Designing a minibinder against a Bacillota acyl carrier protein

This site poses a mixed chemical problem: a patch of valine, leucine and isoleucine lies among aspartates and glutamates, so a binder must cover a greasy surface while accommodating the negative charge around it. The target is an acyl carrier protein from Bacillota, and the binder is a helical protein of 74 residues. The structures and binding effects described here are computed, presumably sensible estimates but never measurements.

Target: MFEKVRDMLAKQLNLSADQIKPESDVVKDLGADSLDVVELLISLEDDYGISIPEDDIVNVKTVQDIVDMIEKLNK

Starting binder: QPLSKKERIEARFAQFPKLSPEEKRSLRQYSLLVAYREARAAAGDEEEAADADRHLERLEAQLEEMYERKLANQ

The two are predicted to dock like this:
Amino acid sequence: MFEKVRDMLAKQLNLSADQIKPESDVVKDLGADSLDVVELLISLEDDYGISIPEDDIVNVKTVQDIVDMIEKLNK
Amino acid sequence: QPLSKKERIEARFAQFPKLSPEEKRSLRQYSLLVAYREARAAAGDEEEAADADRHLERLEAQLEEMYERKLANQ
């Protein structure tokens, strides 16, 4: 799961995959803006056939937070 | 009781029996971005909340234009 999220972020933000770690803050470390975060989440919803509850958005900060959220919803 | 801005925008599109994929995606972007903005504001991340507000302004204008097109096509 981490590798899929990493590769989507690298493509969306035009970064090398090497720059993206589980502990990376998607805004502060990787330079994503708020729309980048939302678009990543929508792309993950589409790819995995899940629906992210709006209440879960508060937990999104690091790449690992996103991975944990998707793994929870994709059970 | 008065509806919030988000509620008013969503209600405009709820009256139509079908929405295009573009309309559905734009409304989903709007819904998640409002939630993200609120979460970052509550966490004290003022710069990130302000960034979300700038994108919301553009999305709201886009949704207004889409709504007007949908009315014109009735």

Changes always refer to the binder, and target residues are identified as such. Each mutant is made from and compared with the template, the best design so far. Its changes are carried forward only if it becomes the new template.

With Lys6Tyr/Arg25Trp/Leu33Thr/Glu48Arg, computed binding goes down. Lys6 in helix 1 and Arg25 in helix 2 give up their salt bridges to target Glu54 and Asp46, and the small, polar Thr33 hardly reaches target Val38. These losses may outweigh the removal of an acid near target Asp25.

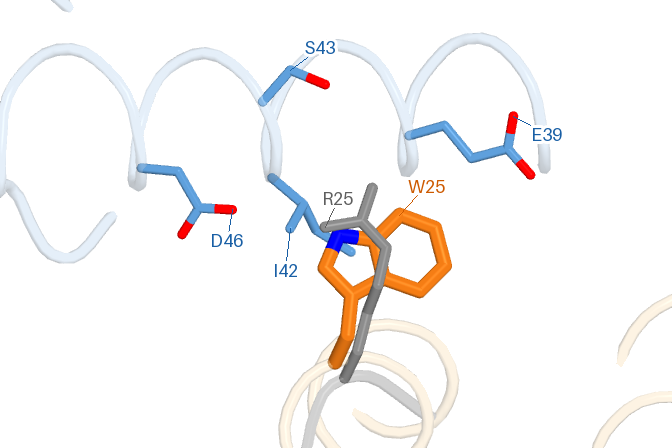
Arg25Trp beside target Glu39, Ile42, Ser43 and Asp46, with the old side chain gray, the new one orange and target residues blue. These views use one predicted model apiece and draw its polar contacts as dashes; some don't hold up in repeat predictions, and the text doesn't count them.

Leu33Tyr/Ala39Val is predicted to impair binding. Both positions lie in helix 2. Val39 keeps alanine's contact with target Val58, but Tyr33 lies against target Ser34 and Leu35 and leaves Val38, which leucine may cover better.

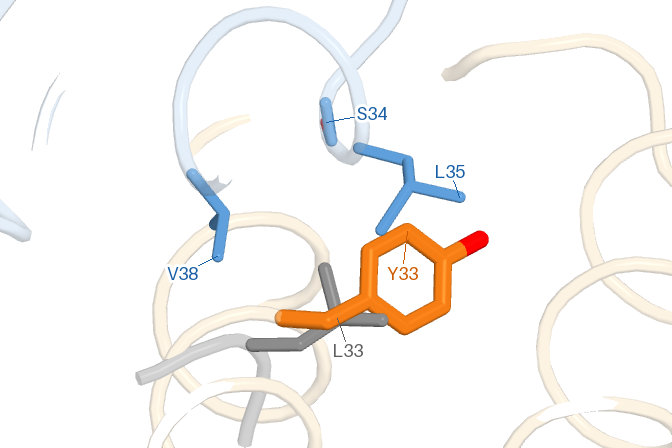
Leu33Tyr with target Ser34, Leu35 and Val38.

Glu48Met/His55Asn, in helix 3, leaves computed binding about level. Met48 sheds the charge near target Asp25 and extends its contact from target Val27 to Asp33 and Ser34. Asn55 trades histidine's hydrogen bond to target Asp33 for one to Ser34, while the binder's Lys6 loses its salt bridge. Gains and losses may cancel.

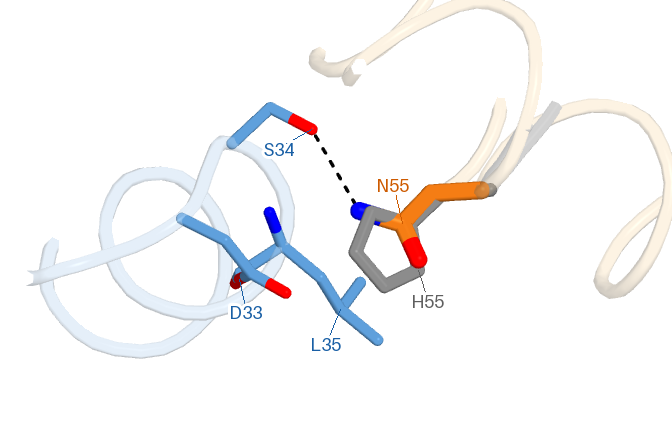
His55Asn with target Asp33, Ser34 and Leu35.

For Arg25Gln/Gln29Tyr/Leu33Ile/Asp51Glu, computed binding drops sharply. The binder cannot be placed reliably, so the new contacts are unknown. The replaced residues had supplied a salt bridge to target Asp46, hydrogen bonds to Glu39 and Ser34, and cover for Val38 and Ile42.

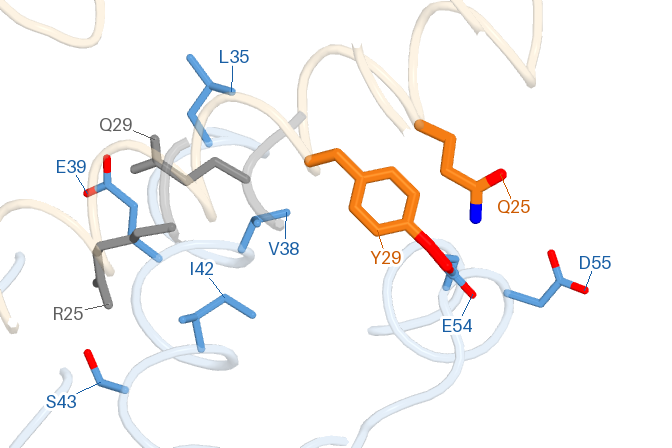
Gln29Tyr and Arg25Gln with target Leu35, Val38, Glu39, Ile42, Ser43, Glu54 and Asp55.

Ser31Asn/Ala52Tyr is predicted to impair binding severely. Asn31 loses serine's hydrogen bond to target Glu54. In helix 3, Tyr52 rests against target Ser34 without the backbone hydrogen bond that alanine made, perhaps because the ring obstructs a close approach.

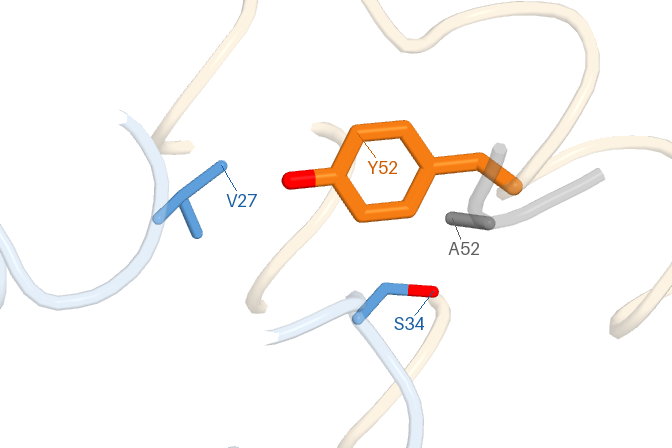
Ala52Tyr with target Val27 and Ser34.

Computed binding falls with Ala35Tyr/Tyr36Thr. Moving the aromatic ring one place along helix 2 does not preserve its contacts: Tyr35 meets target Glu54 but not Ile57, and Thr36 only grazes the surface, where tyrosine covered target Ser34, Val37 and Ile57.

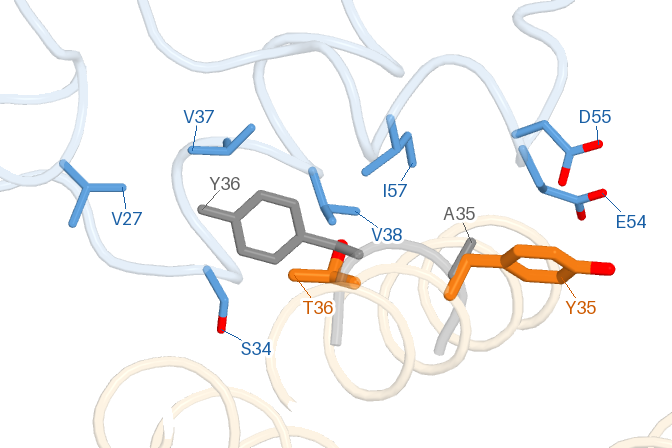
Tyr36Thr and Ala35Tyr with target Val27, Ser34, Val37, Val38, Glu54, Asp55 and Ile57.

Arg25Ile/Arg28Met/Ala35Thr/Tyr36Leu also lowers computed binding. Removing both helix 2 arginines costs the salt bridges to target Glu45 and Asp46 and a hydrogen bond to the Ile52 backbone. Thr35 keeps alanine's contacts, but Leu36 falls short of target Ile57. Both polar and nonpolar losses could contribute.

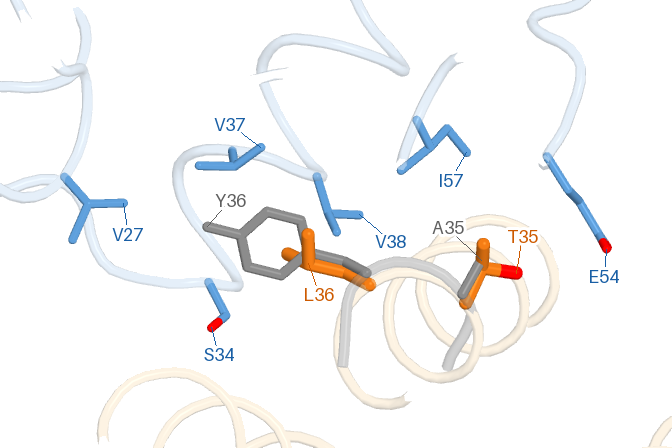
Tyr36Leu and Ala35Thr with target Val27, Ser34, Val37, Val38, Glu54 and Ile57.

The pair Arg28Ser/Ser31Thr is predicted to impair binding. Arginine lays its chain on target Ile42 while its tip reaches Glu45 and the Ile52 backbone, and serine appears too short for either job. Thr31 also lacks the hydrogen bond to target Glu54.

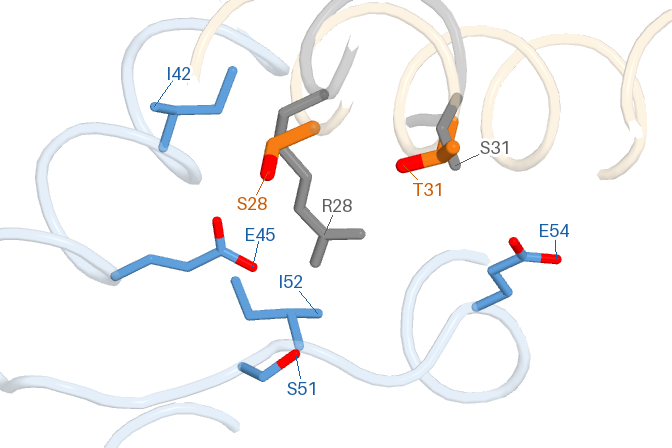
Arg28Ser and Ser31Thr with target Ile42, Glu45, Ser51, Ile52 and Glu54.

Glu48Met/Glu60Asp makes little difference to computed binding. Met48 again spreads over target Val27, Asp33 and Ser34, and position 60 in helix 3 has no lasting contact in either form. The methionine seems tolerated but insufficient for a gain.

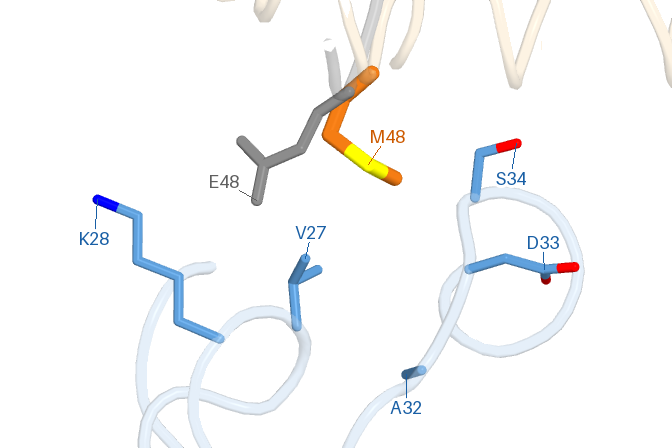
Glu48Met with target Val27, Lys28, Ala32, Asp33 and Ser34.

Leu32Gly/Leu33Phe/Tyr36Arg/His55Tyr sends computed binding far down. Leu32, in helix 2, spans target Val38, Ile42 and Ile57; glycine removes that nonpolar cover and tends to destabilize helices. Phe33 and Tyr55 keep the old contacts, and Arg36 finds hydrogen bonds to the backbone of target Ile57 and Val60, making the glycine a likely but unproven cause.

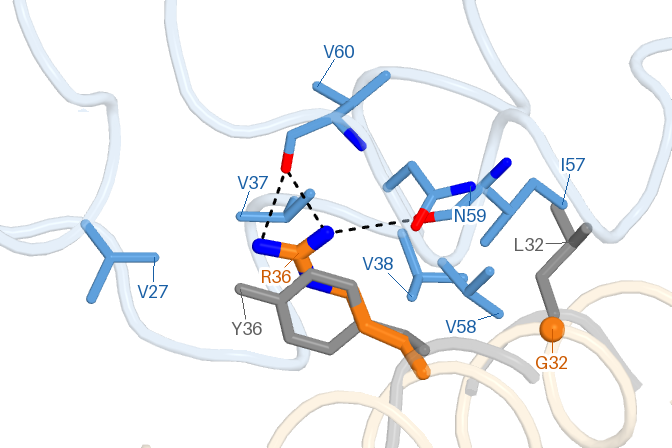
Tyr36Arg and Leu32Gly with target Val27, Val37, Val38, Ile57, Val58, Asn59 and Val60.

A large drop in computed binding follows Lys6His/Arg25Asp/Leu32Met/Tyr36Ala. Two salt bridges disappear, Asp25 brings an acid to the binder face opposite an acidic surface, and Ala36 abandons target Ser34 and Val37. Met32 adds target Leu41 to leucine's contacts, apparently without compensating.

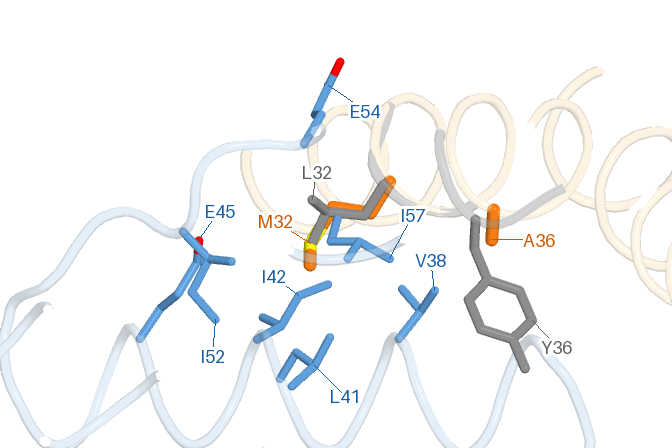
Leu32Met and Tyr36Ala with target Val38, Leu41, Ile42, Glu45, Ile52, Glu54 and Ile57.

Lys6Gln/Leu32Phe/Asp45Val/Glu48Arg is predicted to impair binding. Phe32 reaches further than leucine, adding target Leu41, Ile52, Glu45 and Glu54, but its ring may crowd the site or shield those acids from water. Gln6 loses the salt bridge, Val45 in the binder's loop makes no stable contact, and Arg48 stays on target Val27.

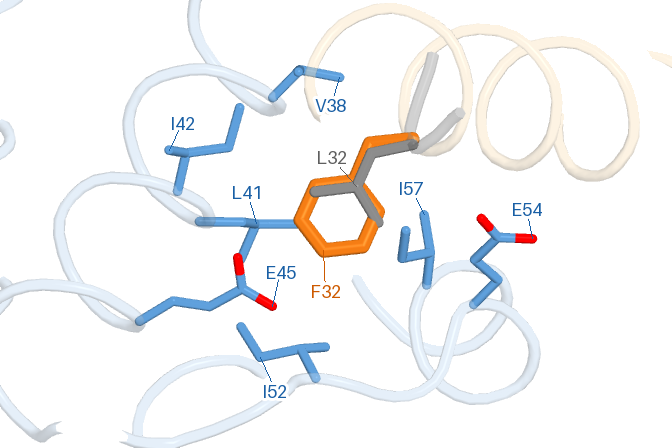
Leu32Phe with target Val38, Leu41, Ile42, Glu45, Ile52, Glu54 and Ile57.

With Arg25Met/Leu32Met/Leu33Met/Ala52Lys, computed binding goes down steeply. The methionines keep or extend nonpolar contacts, though the salt bridge to target Asp46 is lost. Hydrogen bonds from binder positions 51 and 52 to target Ser34 vanish, suggesting, as with tyrosine, that position 52 has little room for bulk.

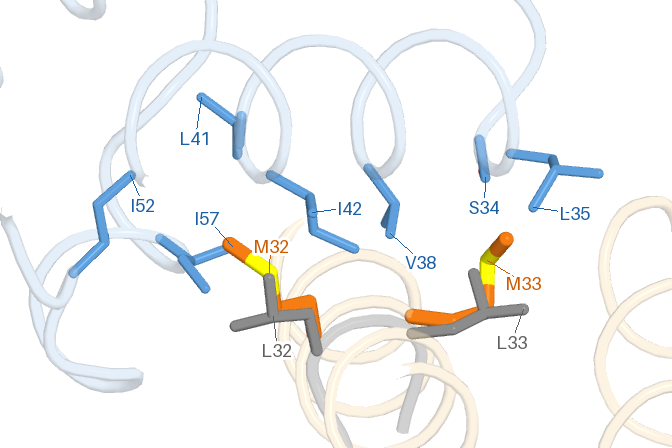
Leu32Met and Leu33Met with target Ser34, Leu35, Val38, Leu41, Ile42, Ile52 and Ile57.

Lys24Arg/Glu48Met/Asp51Asn/Asn73Gln is predicted to improve binding and becomes the template. Asn51 keeps aspartate's hydrogen bonds to target Ser34 without its charge beside target Asp33, and Met48 makes its familiar wider contact. Positions 24 and 73 have no persistent contacts. Since Met48 brought no gain in earlier mutants, relief of repulsion at position 51 is a plausible explanation, though that change is never tested alone.

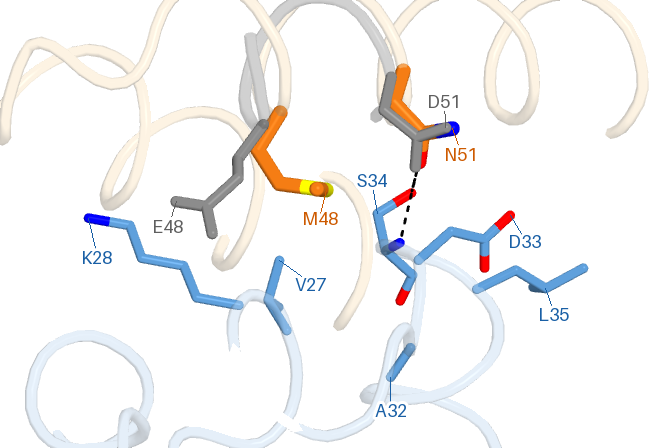
Glu48Met and Asp51Asn with target Val27, Lys28, Ala32, Asp33, Ser34 and Leu35.

Computed binding goes up with Gln1Ser/Ser31Gln, and both changes join the template. The contacts do not explain why: position 1 makes no regular contact, and Gln31 only brushes target Glu54, as Ser31 did in the preceding template.

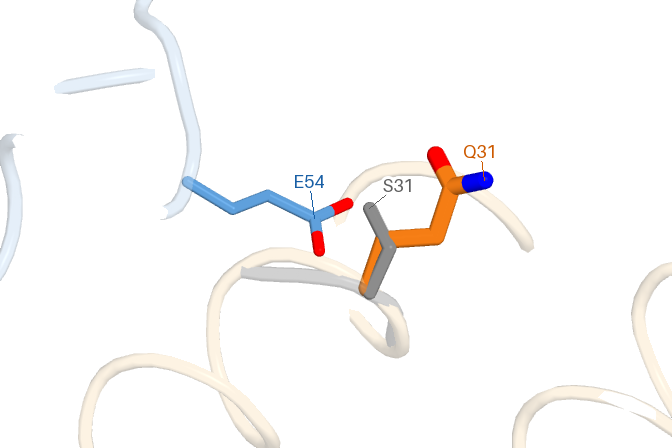
Ser31Gln with target Glu54.

Arg25Val/Arg28Lys leaves computed binding essentially unchanged. Val25 loses the salt bridges that arginine makes in this template to target Glu39 and Asp46, so these appear dispensable here. Lys28 lets go of target Ile42 and Glu54 but retains the links to Glu45 and the Ile52 backbone, and adds a hydrogen bond to Ser51.

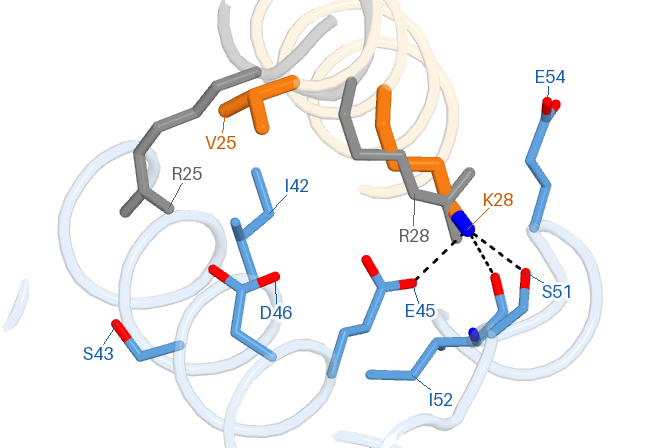
Arg28Lys and Arg25Val with target Ile42, Ser43, Glu45, Asp46, Ser51, Ile52 and Glu54.

After Tyr36Phe/Arg58Ile, computed binding holds steady. Phe36 covers target Ser34, Val37 and Ile57 as tyrosine does, suggesting that the ring matters more than the hydroxyl. In helix 3, Ile58 gives up only a glancing contact with target Leu35.

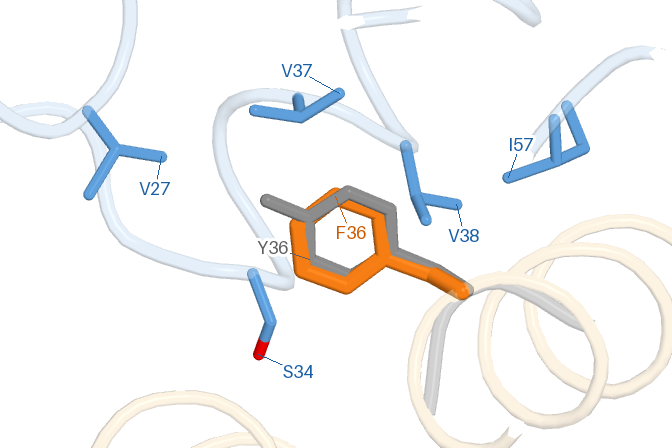
Tyr36Phe with target Val27, Ser34, Val37, Val38 and Ile57.

Lys6Arg/Arg25Phe/Ala35Ile/Tyr36Phe is predicted to impair binding. Arg6 keeps the salt bridge to target Glu54, while Phe25 touches Ile42 without pairing with any acid. Ile35 keeps alanine's partners, but Phe36 now misses target Ile57, possibly displaced by its bulkier neighbor.

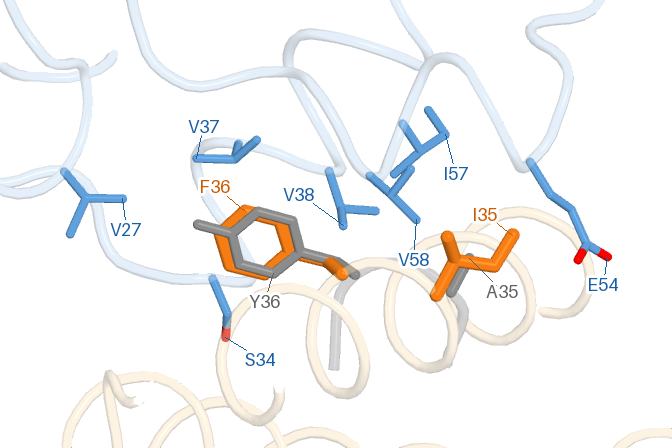
Tyr36Phe and Ala35Ile with target Val27, Ser34, Val37, Val38, Glu54, Ile57 and Val58.

The best design carries Gln1Ser/Lys24Arg/Ser31Gln/Glu48Met/Asp51Asn/Asn73Gln. It is predicted to bind far better than the starting binder, with a confidently modelled interface.

Final binder: SPLSKKERIEARFAQFPKLSPEERRSLRQYQLLVAYREARAAAGDEEMAANADRHLERLEAQLEEMYERKLAQQ

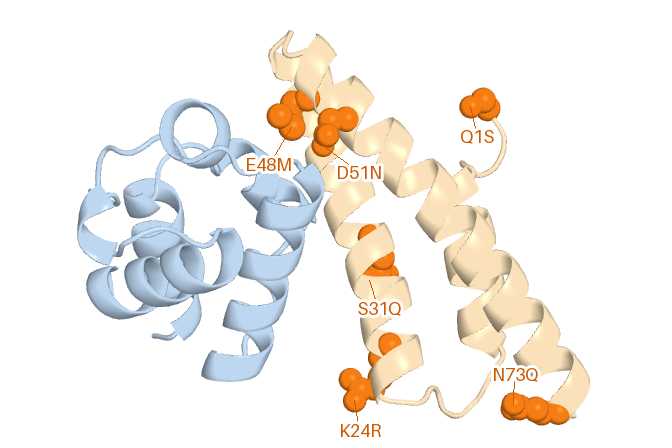
The final complex, with the target pale blue, the binder pale orange and side chains that differ from the start shown as orange spheres.

The predictions favor a nonpolar center on binder helix 2: leucines at 32 and 33, alanine at 35 and an aromatic ring at 36, together covering target Val37, Val38, Ile42 and Ile57. At the acidic rim they favor a long, positive side chain at 28 for target Glu45. Lys6, Arg25 and Gln29 add polar contacts, though each of these can be lost without an evident penalty. On helix 3, near target Asp33 and Ser34, the favored arrangement is uncharged, with methionine at 48, asparagine at 51 and a small residue at 52 whose backbone can hydrogen-bond.

Since every mutant combines changes, the cautions are inferences. The predictions argue against acids facing target acids, bulk at 35 or 52, small side chains at 28, 32 or 36, and larger replacements for the central leucines, whose extra contacts never come with better computed binding.